The target is D,D-heptose 1,7-bisphosphate phosphatase from Bacillota, an enzyme that removes a phosphate from a seven-carbon sugar.

Target sequence: MNKAVFLDRDGVINEVKSNRVKFVNRKEDLYFLEGVAEAIKKLNEAGFHIFVVTNQGGVGLGYMTEETLEDIHQHMARELAKEGANITEIMACTHSPHENCYCRKPGSQMLLDLIDDYDVDIMKSYLVGDREPDIEAGNAVGIKSLMVVNTHPEAYKCFKNLSEAVEWILEDEKA

Starting binder, a 71-residue helical miniprotein: FSEPVREFIRKLEAMGIRVEEKSDEELLEMFRRKMRQKAELKELAKGAKGEKDYVRIKLAHIARVAREARR

Structure prediction before any mutation:
Amino acid sequence: MNKAVFLDRDGVINEVKSNRVKFVNRKEDLYFLEGVAEAIKKLNEAGFHIFVVTNQGGVGLGYMTEETLEDIHQHMARELAKEGANITEIMACTHSPHENCYCRKPGSQMLLDLIDDYDVDIMKSYLVGDREPDIEAGNAVGIKSLMVVNTHPEAYKCFKNLSEAVEWILEDEKA
Amino acid sequence: FSEPVREFIRKLEAMGIRVEEKSDEELLEMFRRKMRQKAELKELAKGAKGEKDYVRIKLAHIARVAREARR
């Protein structure tokens, strides 16, 4: 069985709702948050598979195409790989937020699919998000769910950013 | 191989499995076993009574498959 870290994209990997970018609608809108590539690389070196699990309802709302979203994610993965940071798979829910689907977080379908497909060991794995739906989705499947930027009473632990969450993960797995 | 089988093989490779050391027949049998497990889960999930029940059913099935693989 494989250990993994499940990352939200927006607010964990890249900027959103900042002075220079509100939403990522094309690859040129993608600005990495500080320390993200190094944080992912450290997790890779410790033997973690990295998955990105993201709600991208802008596709279902018509603000971008699935093809544009794929281009953004290929660009993201290539840029991280240049820094030695490797993503095993990126999974997105592209349904409109107004649809009834199982995949949009706080629904857990994306997590469950990845856990099944990659034989993930839930007890050796973590989730990192910056919003309540991330924590709810992870808690529903029993993954240690960590919050960055914000705090949440149902989060297992909270940190300033991904780098600090990763330093904690690397110490916690030794226990 | 068909696209679903190739996708499955790519996931095996991502997990560090040395697919080049396996015969075509062996890879197809691994794929078929995975598809049977997914089909069983789909049938079990039809009885789900809401999101929490759906998650419980999927997790229990994943745990059973993992336990049986270790025997």
């Amino acid at each position: 069985m494989n250990k993994a870290v499940f990352l939200d994209r927006d607010g964990v990997i890249n900027e959103v709702k900042s002075n220079r970018v509100k939403f990522v609608n094309r690859k040129e809108d993608l600005y990495f948050l500080e320390g993200v590539a190094e944080a992912i690389k450290k997790l890779n070196e410790a033997g973690f598979h990295i998955f990105v699990v993201t709600n991208q309802g802008g596709v279902g709302l018509g603000y971008m195409t699935e093809e544009t979203l794929e281009d953004i994610h290929q660009h993201m993965a290539r840029e991280l790989a240049k820094e030695g940071a490797n993503i095993t798979e990126i999974m997105a829910c592209t349904h409109s937020p107004h649809e009834n689907c199982y995949c949009r977080k706080p629904g857990s379908q994306m997590l469950l699919d990845l856990i099944d497909d990659y034989d993930v060991d839930i007890m050796k794995s973590y989730l990192v998000g910056d919003r309540e739906p991330d924590i709810e989705a992870g808690n529903a499947v029993g993954i240690k769910s960590l919050m960055v930027v914000n705090t949440h009473p149902e989060a297992y632990k909270c940190f300033k950013n991904l780098s600090e969450a990763v330093e904690w993960i690397l110490e916690d797995e030794k226990a | 191989f068909s696209e679903p089988v190739r996708e499955f093989i790519r996931k095996l490779e991502a997990m560090g499995i040395r697919v080049e050391e396996k015969s075509d027949e062996e890879l197809l049998e691994m794929f078929r076993r995975k598809m049977r497990q997914k089909a069983e889960l789909k049938e079990l999930a039809k009885g789900a009574k809401g999101e929490k029940d759906y998650v419980r059913i999927k997790l229990a099935h994943i745990a059973r498959v993992a336990r049986e693989a270790r025997r």

The site centred on the target helix that includes Leu112, Asp113, Ile115, Asp116, Asp117 and Tyr118, together with neighbouring loops and strands. All structures and binding changes here were computed, not measured, and reflect how a structure prediction model rated each variant's interface.

## Design 1: K11Q

K11Q had a strongly negative predicted effect. Lys11, on binder helix 1, had packed against the target's Asp117 and Tyr118 and formed a salt bridge with Asp117. Neutral glutamine kept only the Tyr118 contact, and binder Lys34 also lost its salt bridge to Asp116. Weaker charge pairing was the likely cause.

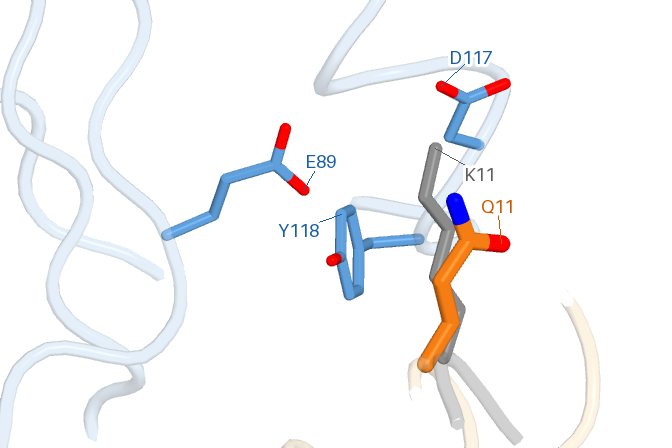
K11Q, with the old side chain gray, the new one orange, and target Glu89, Asp117 and Tyr118 blue. Throughout, dashed lines are the polar contacts of just the one model drawn; only those that persist from model to model count as bonds in the text.

## Design 2: M15F and K34R

With M15F and K34R, the binder was predicted to bind more weakly. On helix 1, Phe15 extended methionine's contact with target Tyr118 to Asp117 and Asp119. On helix 2, Arg34 kept lysine's polar bonds to target Asp116 and added a salt bridge to Asp117, but stopped packing against Asp116. Binder Ile62 lost touch with Ile115. These mixed changes did not clearly explain the decline or implicate either mutation alone.

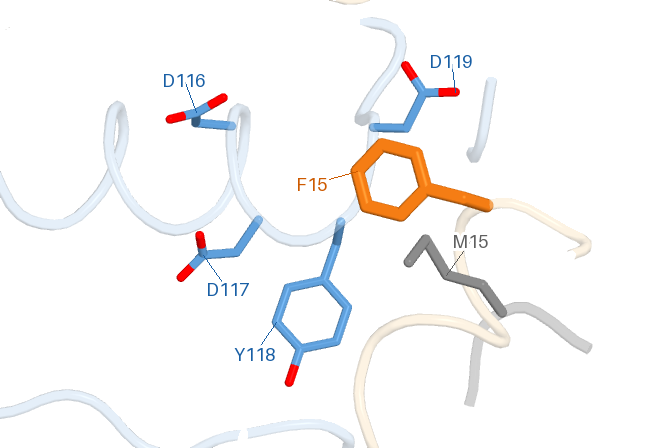
M15F beside target Asp117, Tyr118 and Asp119, with the old binder laid onto the new pose.

## Design 3: K11L

K11L was predicted to bind far more weakly than the parent sequence. Leucine still lay against target Tyr118 but gave up both the packing and the salt bridge with Asp117. A hydrophobic side chain could apparently replace lysine's carbon stem but not its charged tip.

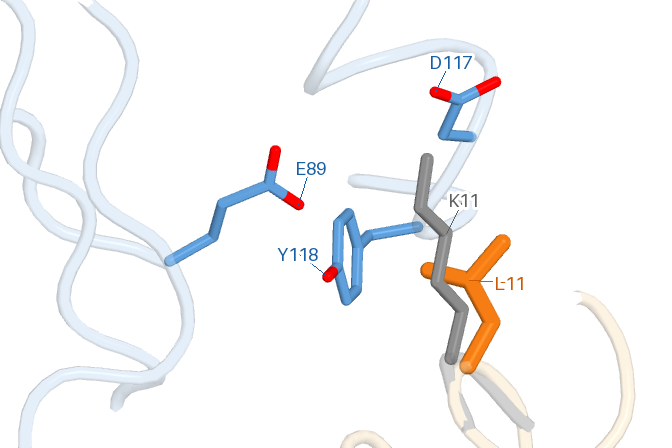
K11L with target Glu89, Asp117 and Tyr118.

## Design 4: K38Q and K58L

The predicted effect of pairing K38Q with K58L was strongly negative. Binder Lys38, on helix 2, had formed salt bridges with Asp116 and Asp117, while Lys58, on helix 3, had rested on target Leu112. The variant could not be placed reliably. Removing positive charge beside an acidic helix plausibly hurt, though the mutations' effects could not be separated.

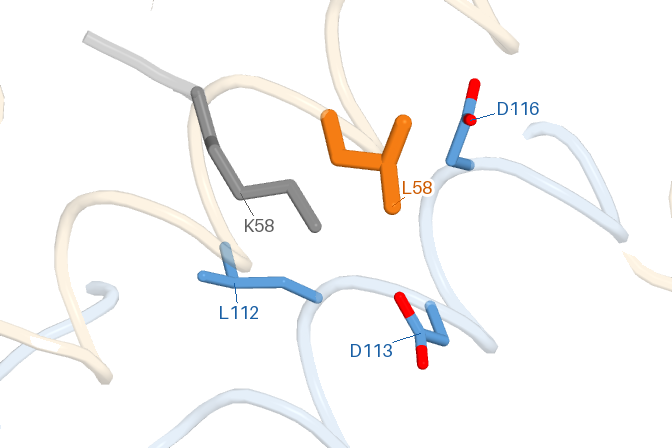
K58L near target Leu112, Asp113 and Asp116, with the variant laid onto the earlier pose.

## Design 5: E51P and Y54N

E51P with Y54N was also predicted to bind much more weakly. Early in binder helix 3, Glu51 had only grazed the target's Gly107 and Ser108, and Tyr54 had brushed Gln109. No dependable binding geometry emerged, and such light contacts hardly explained the loss. Proline may have altered the backbone, or the aromatic ring may have mattered more than it appeared to.

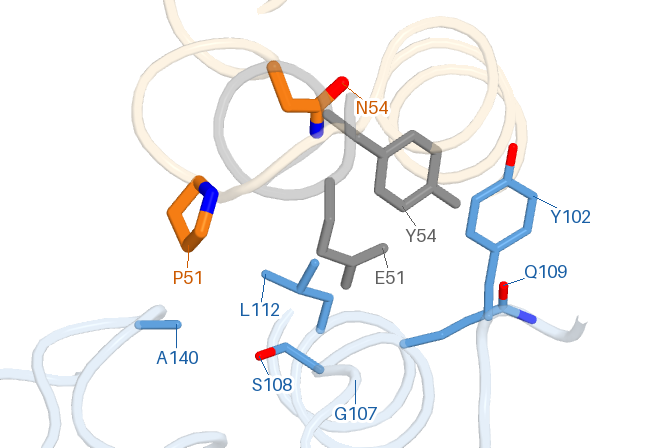
E51P and Y54N laid onto the earlier pose, near target Tyr102, Gly107, Ser108 and Gln109.

## Design 6: K58Y

K58Y was predicted to bind more tightly and became the parent sequence. Lysine had simply packed against target Leu112. Tyrosine kept that contact, packed against Gln109 and hydrogen-bonded to Gln109 and Asp113. Binder Tyr54 also settled onto Leu112, although Ile62 left target Ile115. A ring tipped with a hydroxyl probably suited this hydrophobic patch with its polar rim.

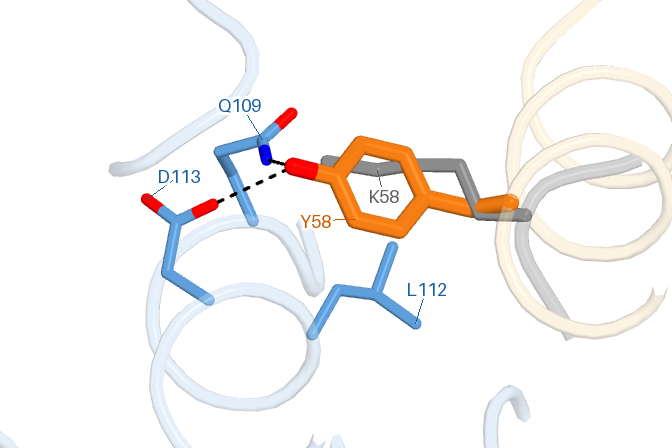
K58Y with target Gln109, Leu112 and Asp113.

## Design 7: E51D

E51D left predicted binding about the same and was not kept. Glutamate had skimmed the target from Pro106 to Ser108, whereas the shorter aspartate made no consistent contact. The acid at this position seemed to contribute little.

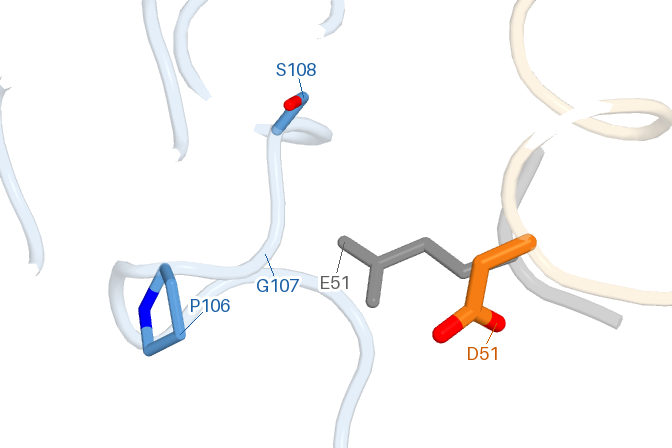
E51D beside target Pro106, Gly107 and Ser108.

## Design 8: L41P

For L41P, the predicted effect was large and negative. Leu41, on binder helix 2, had been just within reach of Asp116. Proline touched target Gln109 instead, while binder Tyr58 lost its hydrogen bond to Asp113 and Tyr54 came off target Tyr102. Lacking a backbone amide hydrogen, proline probably distorted the helix and shifted the neighbouring contacts.

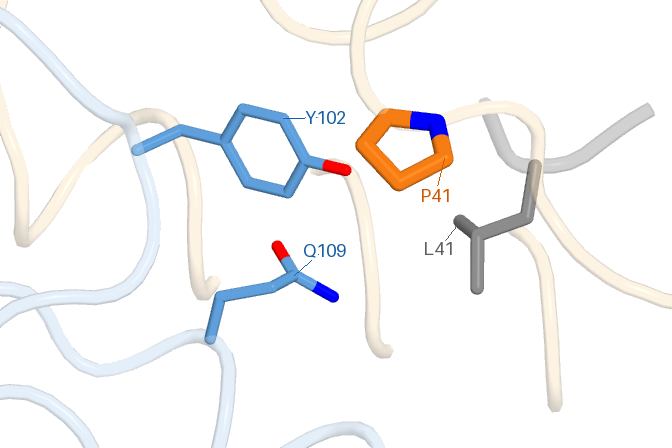
L41P with target Tyr102 and Gln109, the old binder laid onto the new pose.

## Design 9: K11A

The K11A variant was predicted to bind far more weakly. In the parent sequence, Lys11 now formed salt bridges with the target's Glu89 as well as Asp117. Alanine retained only the packing against Tyr118, again suggesting that this contact was insufficient without the charge.

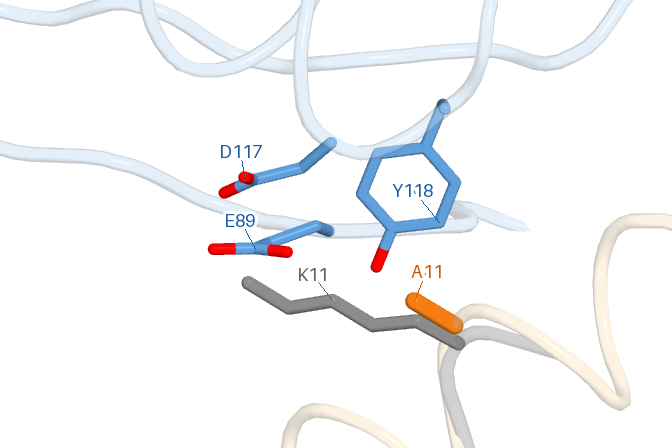
K11A facing target Glu89, Asp117 and Tyr118.

## Design 10: K11D and L41R

Together, K11D and L41R had a strongly negative predicted effect. No trustworthy pose was obtained, so the new contacts were unknown. Aspartate would put a negative charge where lysine had paired with target Glu89 and Asp117. That made it a likelier culprit than replacing binder Leu41, which had scarcely met Asp116, but this design alone could not settle the matter.

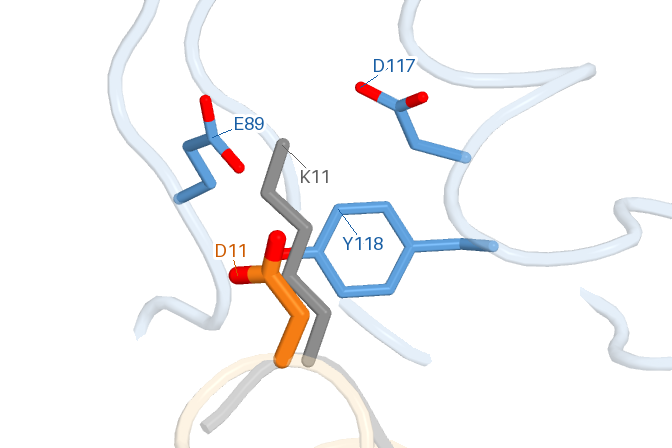
K11D laid onto the earlier pose, with target Glu89, Asp117 and Tyr118.

## Design 11: K22Y and L41R

The predicted effect of K22Y with L41R was positive, and both joined K58Y in the parent sequence. Arg41 turned leucine's marginal contact with target Asp116 into a salt bridge. Binder position 22, in a loop, made no lasting target contact before or after. The salt bridge was the more plausible source of the gain, although neither mutation was tested alone. The result also pointed to K11D as the problem in the previous design.

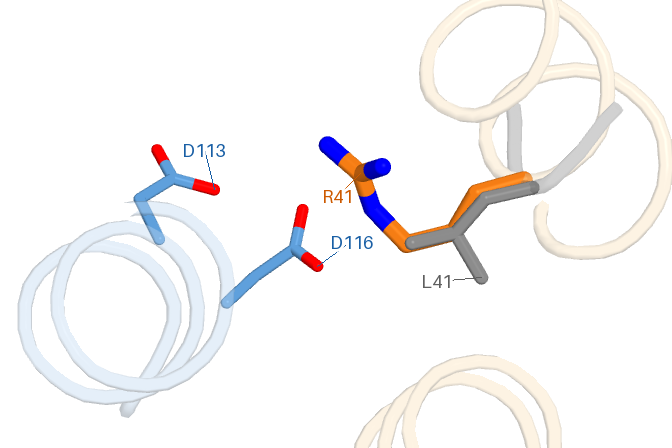
L41R with target Asp113 and Asp116.

## Design 12: K38G

K38G was predicted to bind more weakly. Lysine's salt bridge to target Asp117 disappeared, and glycine offered nothing in its place. Its flexibility may also have destabilised binder helix 2.

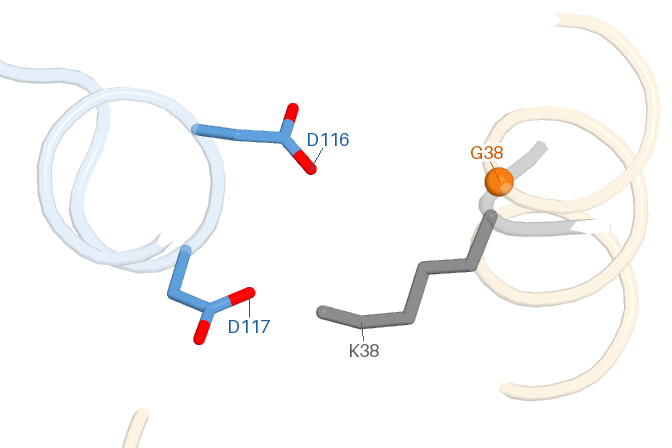
K38G beside target Asp116 and Asp117.

## Design 13: I62M

I62M had an essentially neutral predicted effect, so isoleucine stayed. From binder helix 3, methionine kept the packing against Asp116 and also reached Ile115. Meanwhile, binder Lys34 stopped packing against Asp116 and Tyr58 lost its hydrogen bond to target Asp113, perhaps cancelling any benefit.

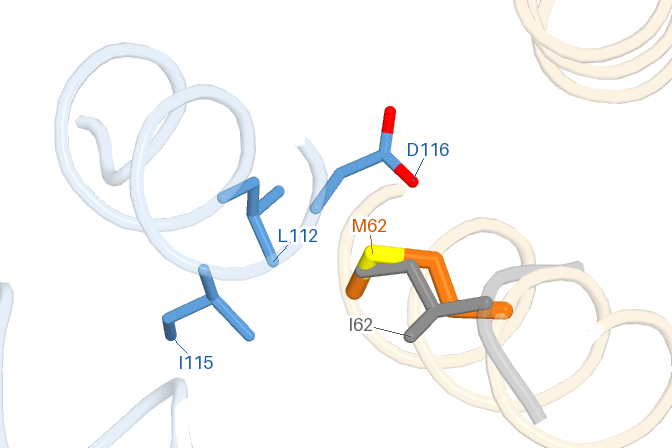
I62M with target Leu112, Ile115 and Asp116.

## Design 14: K11L

Repeated in the current parent sequence, K11L was again predicted to bind much more weakly. This time leucine preserved the packing against both Asp117 and Tyr118 of the target, yet the salt bridges to Glu89 and Asp117 were gone. Although a few contacts shifted elsewhere, this was the clearest sign that position 11 depended on charge.

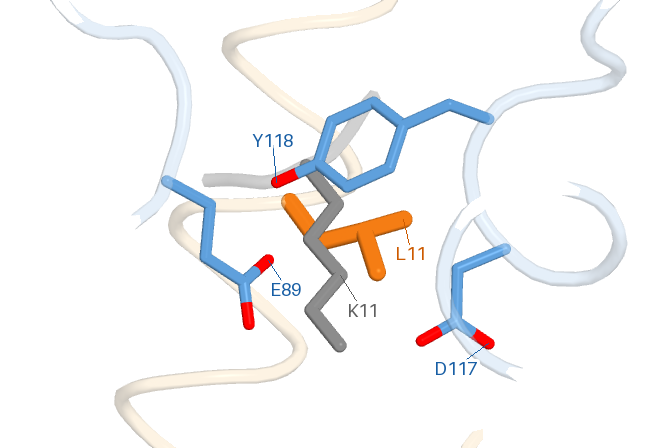
K11L near target Glu89, Asp117 and Tyr118.

## Design 15: E51N

E51N was predicted to bind more tightly and was kept. In the parent sequence, Glu51 had hydrogen-bonded to the backbone of target Ser108. Asparagine retained that bond, added others to the Pro106 backbone and the Ser108 side chain, and packed against Gly107. The binder's loop residues Ala48 and Gly50 gained backbone hydrogen bonds to Tyr102, while Tyr54 lost its bond to target Gln109. An amide can donate hydrogen bonds as well as accept them, which may explain why the similarly sized aspartate had not helped in an earlier parent sequence.

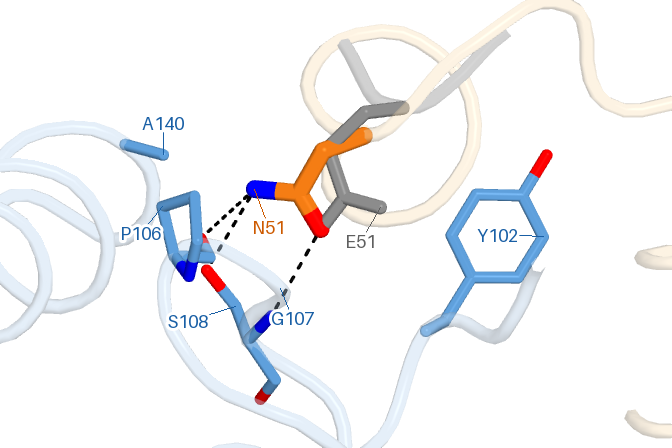
E51N with target Tyr102, Pro106, Gly107 and Ser108.

## What the target favoured

The best design carried K22Y, L41R, E51N and K58Y. Its interface was confidently modelled, and it was predicted to bind far more tightly than the starting binder.

Final sequence: FSEPVREFIRKLEAMGIRVEEYSDEELLEMFRRKMRQKAERKELAKGAKGNKDYVRIYLAHIARVAREARR

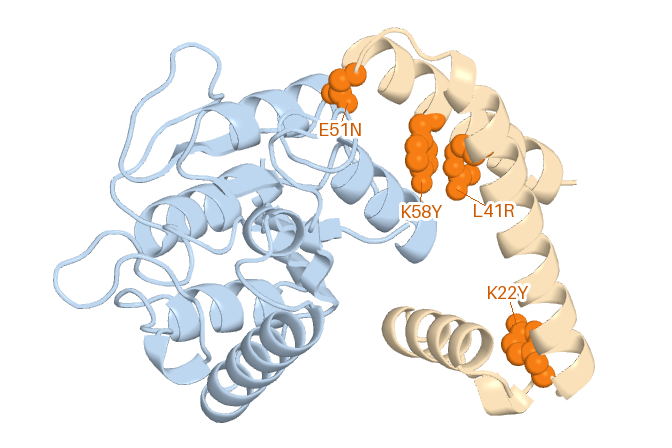
The final complex, with the target pale blue, the binder pale orange and the mutated side chains as orange spheres.

Above all, the predictions favoured positive side chains facing the target's acids: binder Lys11 against Glu89 and Asp117, Lys38 against Asp117, and Lys34 and Arg41 against Asp116. On helix 3, they favoured Tyr54, Val55, Tyr58 and Leu59 gathered around target Leu112, with Tyr58 also hydrogen-bonding to Asp113. A short, neutral amide at binder position 51 suited the target backbone from Pro106 to Ser108.

The predictions argued against neutral or acidic residues at binder position 11, glycine at 38 and proline at 41. Extra contacts alone, such as those made by Phe15 or Met62, were no guarantee of tighter predicted binding.